The target is the flagellar protein FliJ.

Target sequence: MKEQIDTLRRLAGVRGNRVREMLGRVNYQRGLCQRYRNNITGLNRLCGFVVPTSTALQRGNQQQYKATLFKMLALQQRELEVAEQTLERIQAELLQAMRGEKVLEHVIESRLEQWQAQLARQEQKIQDGLAAQAWWRGQD

Starting minibinder: SDDDMSDAEKQFLAMLKELFAGIIGAIKALDAADKAADEDDDDDDDEDKKAQRKIQKAAYLKYIDKVLEYVSQALPEEPAKELKDEVADALD

Backbone model:
Amino acid sequence: MKEQIDTLRRLAGVRGNRVREMLGRVNYQRGLCQRYRNNITGLNRLCGFVVPTSTALQRGNQQQYKATLFKMLALQQRELEVAEQTLERIQAELLQAMRGEKVLEHVIESRLEQWQAQLARQEQKIQDGLAAQAWWRGQD
Amino acid sequence: SDDDMSDAEKQFLAMLKELFAGIIGAIKALDAADKAADEDDDDDDDEDKKAQRKIQKAAYLKYIDKVLEYVSQALPEEPAKELKDEVADALD
Repeated sequence: MKEQIDTLRRLAGVRGNRVREMLGRVNYQRGLCQRYRNNITGLNRLCGFVVPTSTALQRGNQQQYKATLFKMLALQQRELEVAEQTLERIQAELLQAMRGEKVLEHVIESRLEQWQAQLARQEQKIQDGLAAQAWWRGQD
Repeated sequence: SDDDMSDAEKQFLAMLKELFAGIIGAIKALDAADKAADEDDDDDDDEDKKAQRKIQKAAYLKYIDKVLEYVSQALPEEPAKELKDEVADALD
């Protein structure tokens, strides 16, 4: 009985380590998403910045670097979408891992209560036996 | 310093460096136009064109400052510092 509880506690330790690992990954992924959002905000502000031009060469140069800016924006938007999908997936995995940890904690508590009740019943039988022994000695 | 960056972040940094190279190239073209105008004494519009190129150069320098400001918020500290140093060297 106690050996079963000890085994379950070791399993609970493994599940707890998994939850902590996944929390770290979720926190990292949230930071990554926020960095991508900050980049997109900055790139959008840069899209509104206009340099005066007076020659066809200058207009061509401006169009070229704005094209690069739009490519950077498109890349960052695509990477944010992928990163947000990853975050959603690992958040669901974390929730499932946390549920598994909670279920196991409940099982351990239930087994521990059953074991403690068993010990209390054994203690009561010993006390009843001592009382019965005293009763017999008192009779004549 | 780049060990923490994803492949997408590395691609983004490379495109950002190309953006700076284009802007710096535009500044250098303005400087070359000023030098060519100084060597041609017959151009009656030299002073107006020089004033316009001065305004354009100031706008490009301001644009570089804004790109660096926004990139510093978006990049890890070490790559952002390296980029700022590269841009400063190229403007010299």

All structures and binding outcomes here are computed predictions, not laboratory measurements.

Q: What does F12V/Q56H/Y60I/Y70L do to the starting design?

A: It is predicted to destabilize the complex severely, leaving no reliable pose. The binder's Phe12, Tyr60 and Tyr70 originally rest against the target's Met72, Tyr65 and Leu46, respectively, while Gln56 hydrogen-bonds to a target loop. Shrinking the aromatics probably removes much buried surface, but no single change can be blamed.

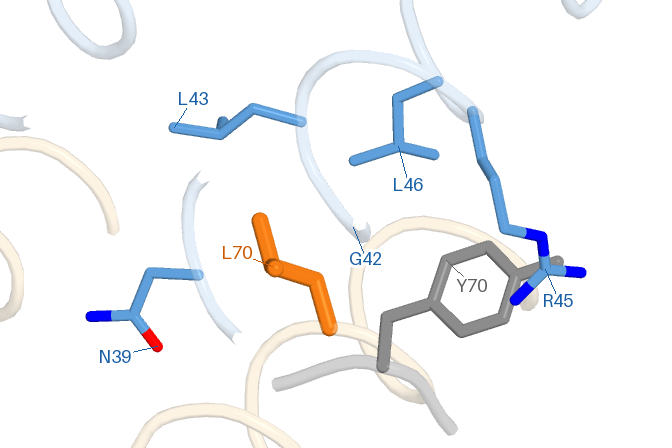
Y70L near the target's Gly42, Arg45 and Leu46, with the old side chain gray, the new one orange and target residues blue. Throughout, dashed lines are the polar contacts of just the one model drawn; the text counts only contacts that most of the models share.

Q: How does F12L fare?

A: It scores above the start and becomes the current lead. In the binder's first helix, Leu12 keeps phenylalanine's contact with the target's Met72 but gives up Leu43. The binder's Glu18 gains a hydrogen bond to target Thr68, and Leu19 reaches Met72, so the smaller side chain may let this helix settle differently.

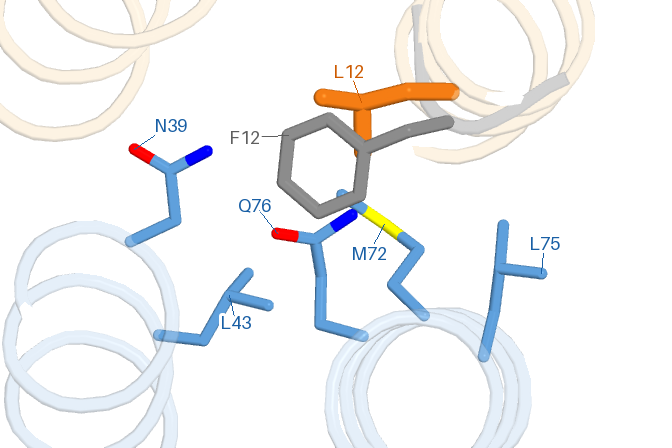
F12L beside the target's Leu43 and Met72.

Q: What about A8P?

A: The score is essentially unchanged, so the lead stays. Like alanine, the binder's Pro8 lies against the target's Glu79. Proline often disrupts helices, but is probably tolerated this close to the start of one.

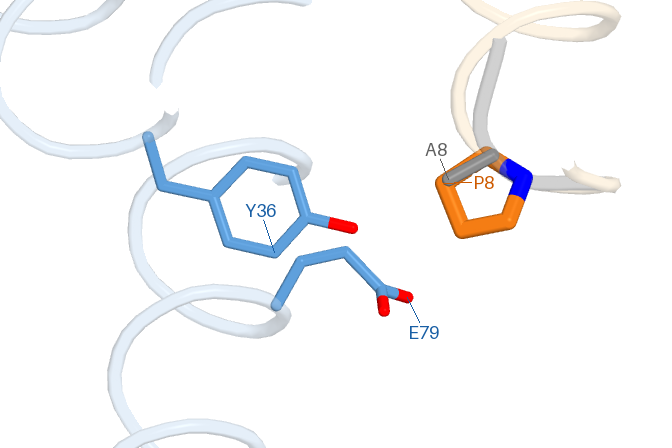
A8P with the target's Tyr36 and Glu79.

Q: What happens with L19K?

A: The design scores far below the current lead, with no dependable pose. The binder's Leu19 sits among the target's Tyr65, Leu69 and Met72. Lysine brings a charge to that greasy patch, where giving up its surrounding water is likely to be costly.

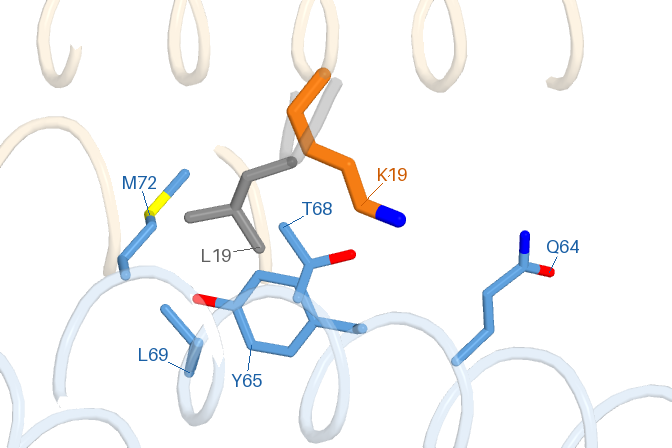
L19K facing the target's Tyr65, Leu69 and Met72.

Q: How does L12Y/A29S/Q52E/Y70K compare?

A: It is predicted to destabilize the complex greatly, and no trustworthy pose emerges. The binder's Ala29 and Gln52 only graze the target, whereas Leu12 touches its Met72 and Tyr70 covers its Gly42, Leu43 and Leu46. Adding polarity at those nonpolar sites is a plausible cause, though the changes are not separated.

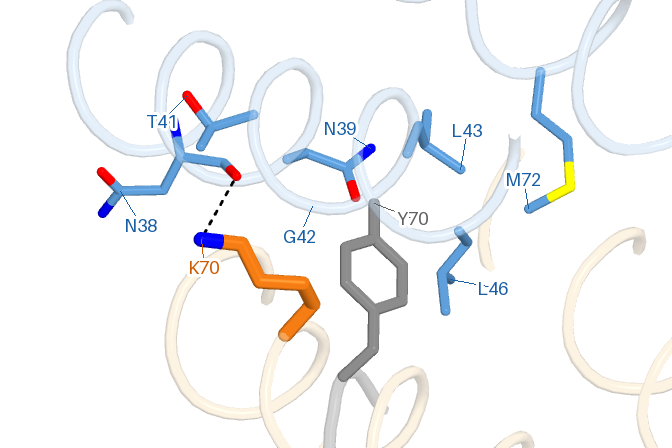
Y70K near the target's Asn39, Gly42, Leu43 and Leu46.

Q: What does Y63V do?

A: It scores far below the current lead and yields no convincing pose. Tyr63, in the binder's second helix, lies against the target's Leu46, Phe49 and Tyr65 and hydrogen-bonds to the Leu46 backbone. Valine has neither the reach nor the hydroxyl for that job, which suggests the tyrosine is an anchor.

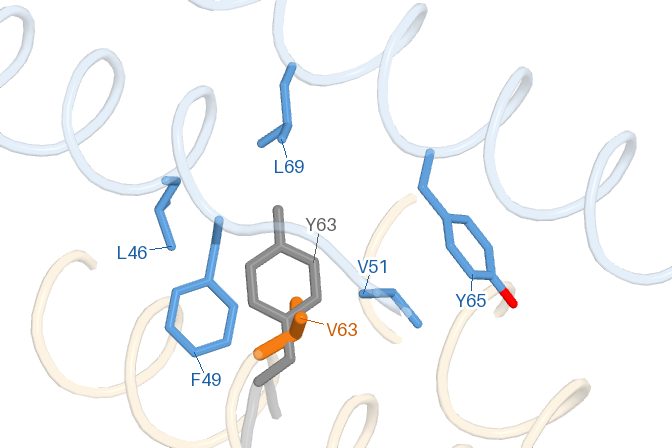
Y63V among the target's Leu46, Phe49 and Tyr65.

Q: And L19D/A26T/Q52V/V67F?

A: This step scores below the current lead. The binder's Asp19 still meets the target's Tyr65 and Met72 but loses Leu69, Phe67 stays on target Leu46, and Thr26 and Val52 remain marginal. The hydrogen bonds from binder Glu18 and Tyr63 disappear. A charge at position 19 is again suspect, though here the pose survives and other changes may contribute.

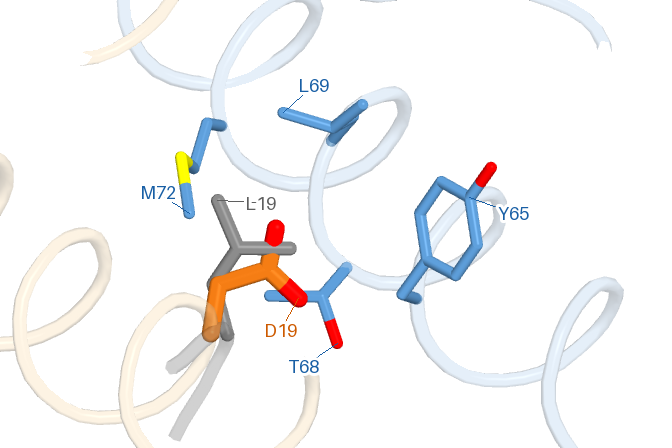
L19D beside the target's Tyr65, Thr68, Leu69 and Met72.

Q: What comes of L16I/E18G/Y63V/K66Y?

A: The combination is predicted to destabilize the complex sharply. The binder's Ile16 keeps the target's Met72, but Gly18 lets go of Thr68 and Val63 loses Leu46. Binder Tyr66 moves from target Phe49 to Arg45 and Leu46, without rescuing the design. Y63V is costly even alone, so it may explain much of the drop.

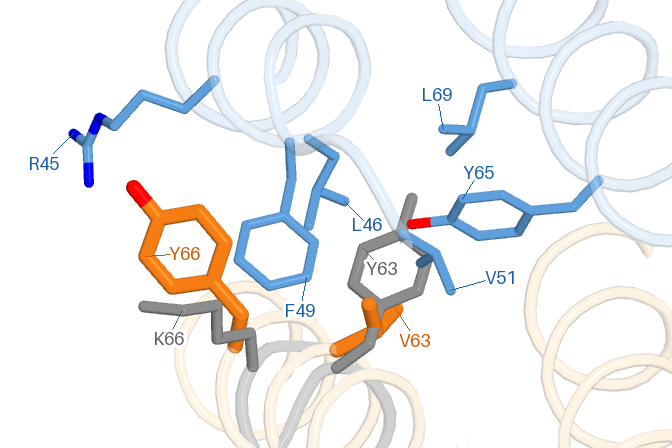
Y63V and K66Y near the target's Arg45, Leu46, Phe49 and Tyr65.

Q: Does K66E make a difference?

A: It scores about level with the current lead and is not kept. The binder's residue 66 leans on the target's Phe49 with either charge, suggesting that the contact relies on the carbon stretch both side chains share.

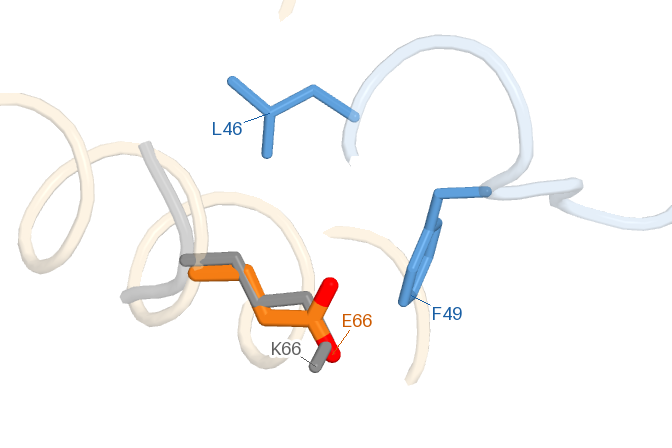
K66E next to the target's Leu46 and Phe49.

Q: What is the effect of A74L?

A: It is predicted to destabilize the complex substantially. The binder's Ala74 just brushes the target's Asn39, while leucine presses against both Asn39 and Leu43. Across the interface, binder Glu18 loses target Thr68 and binder Gln11 loses target Leu75. The extra bulk may nudge the binder out of its seat.

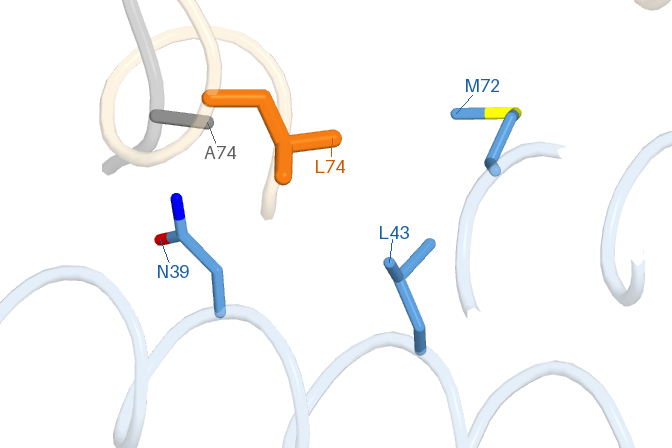
A74L by the target's Asn39 and Leu43.

Q: How does Y70F do?

A: It is predicted to stabilize the complex and becomes the current lead. The binder's Phe70 covers the same target residues as tyrosine: Asn39, Gly42, Leu43 and Leu46. Binder Gln56 also gains a hydrogen bond to target Ser54, and Gln73 reaches target Asn38. The ring seems to be the useful part, and dropping the hydroxyl may spare the cost of burying a polar group.

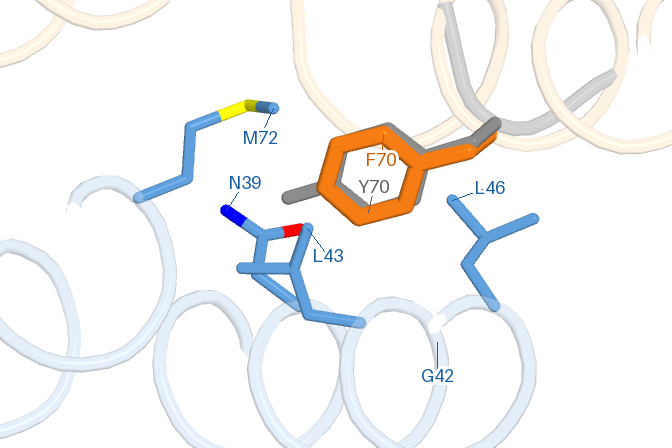
Y70F over the target's Asn39, Gly42, Leu43 and Leu46.

Q: What follows from M15L/A26F/Q56V/Y60L?

A: The design scores above the current lead and replaces it. Where the binder's Ala26 had no lasting contact, Phe26 spreads across the target's Thr53, Gln58, Asn61, Gln62 and Tyr65. Binder Leu15 trades target Leu75 for Thr68, and Leu60 keeps target Val51 and Tyr65.

Binder Val56 gives up glutamine's hydrogen bonds, but binder Gln52 takes over the one to the target's Pro52 backbone, and Glu18 gains a salt bridge to target Lys71. The new aromatic surface is an appealing explanation, though the credit belongs to the whole set.

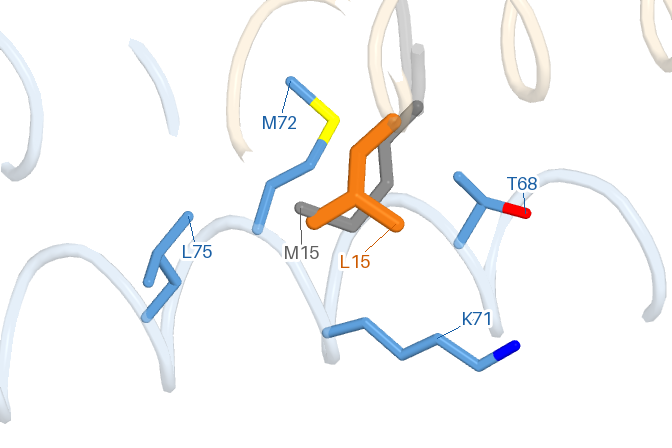
M15L beside the target's Thr68, Lys71, Met72 and Leu75.

Q: What does G22M bring?

A: The score barely moves, and the lead stands. The binder's Met22 reaches the target's Gln64 and Tyr65, where glycine hardly made contact. However, binder Glu18 loses its hydrogen bond and salt bridge, so the gains and losses may cancel.

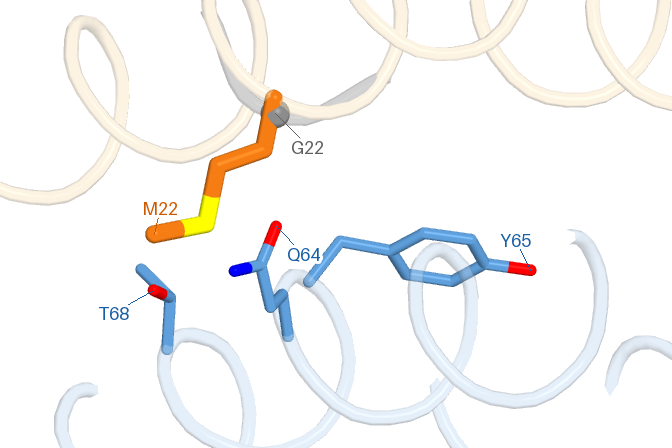
G22M near the target's Gln64, Tyr65 and Thr68.

Q: What happens when L12F restores the original residue?

A: It scores about the same as the current lead, which keeps its leucine. The binder's Phe12 adds the target's Leu75 and Gln76 to its Met72 contact, while binder Gln73 loses a hydrogen bond. Leucine's earlier advantage apparently depends on the surrounding design.

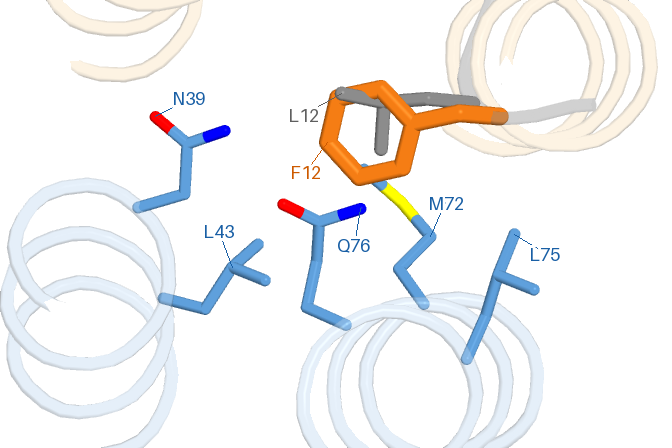
L12F with the target's Met72, Leu75 and Gln76.

Q: How about E9K/E18D/V67I/A74I?

A: It is predicted to destabilize the complex, and the binder adopts a different pose. The salt bridges from binder Glu9 and Glu18 to the target's Arg35 and Lys71 are gone. Binder Ile67 leaves target Leu46 for the patch around Tyr65 and Met72, while Lys9 and Ile74 land near target Pro52. Lost charge pairing or crowding at position 74 could each contribute.

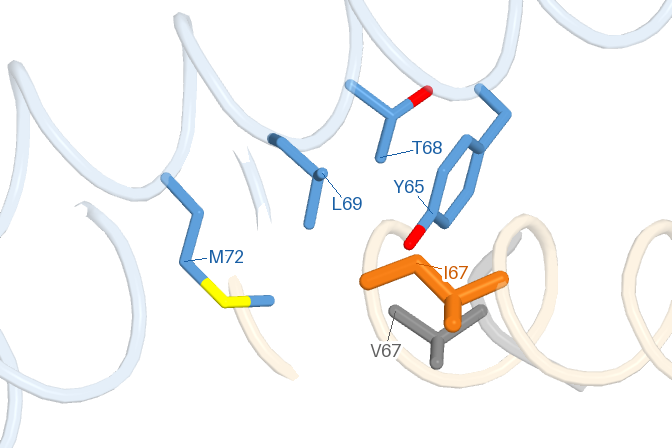
V67I near the target's Tyr65, Leu69 and Met72, with the old binder laid onto the new pose.

Q: What does L19F do?

A: It roughly ties with the current lead and is not carried forward. The binder's Phe19 keeps the target's Tyr65 and Met72 and adds Thr68 and Leu69, while binder Phe26 slips off target Thr53. This site seems to accept a larger hydrophobic side chain without rewarding it.

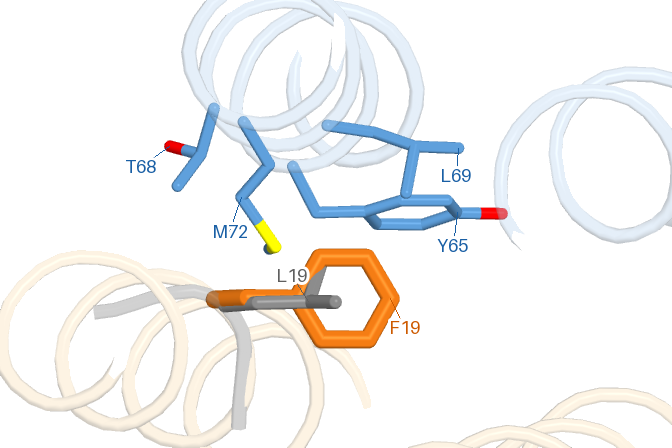
L19F against the target's Tyr65, Thr68, Leu69 and Met72.

Q: And what of Q73L?

A: The score holds steady, so the lead remains. The binder's Gln73 hydrogen-bonds to the backbone of the target's Asn38, whereas leucine only skims Asn39. That bond, at the edge of the interface, probably contributes little.

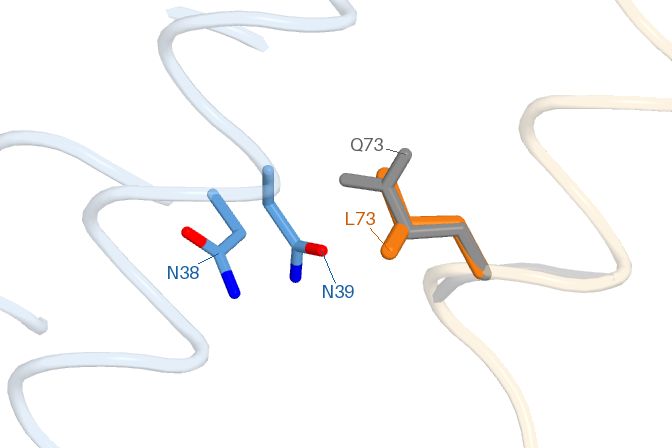
Q73L beside the target's Asn38 and Asn39.

The best design overall carries F12L/M15L/A26F/Q56V/Y60L/Y70F. It scores far above the start and has a confidently predicted interface.

Final sequence: SDDDMSDAEKQLLALLKELFAGIIGFIKALDAADKAADEDDDDDDDEDKKAQRKIVKAALLKYIDKVLEFVSQALPEEPAKELKDEVADALD

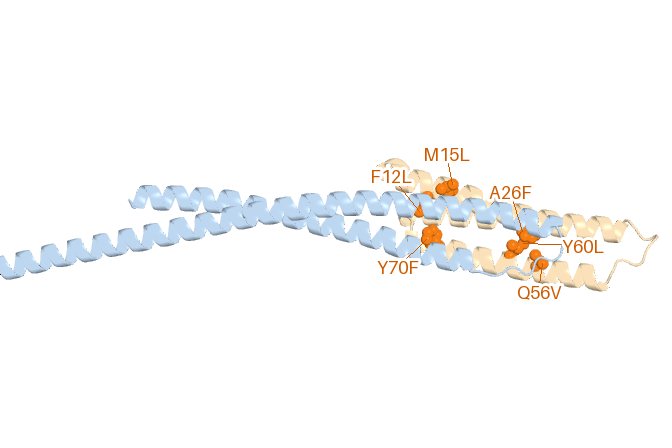
The final complex, with the target pale blue, the binder pale orange and side chains that differ from the start as orange spheres.

The predictions favor a binder that covers FliJ's nonpolar surface with both helices. On the first, that means hydrophobic side chains at 12, 15, 16 and 19 around the target's Met72, with leucine or phenylalanine at 12 and 19. On the second, they favor Tyr63 against the target's Leu46, Phe49 and Tyr65, and Phe70 over its Gly42 and Leu43. Binder Phe26 and Leu60 also flank target Tyr65, though their support comes only from a combined step.

Binder Glu9 and Glu18 offer charge partners for the target's Arg35 and Lys71, but neither is tested alone. Binder positions 8, 22, 66 and 73 tolerate the changes tried. The predictions argue against a charge at 19, a small side chain at 63 and added bulk at 74, and extra contacts alone do not guarantee a more stable modelled complex.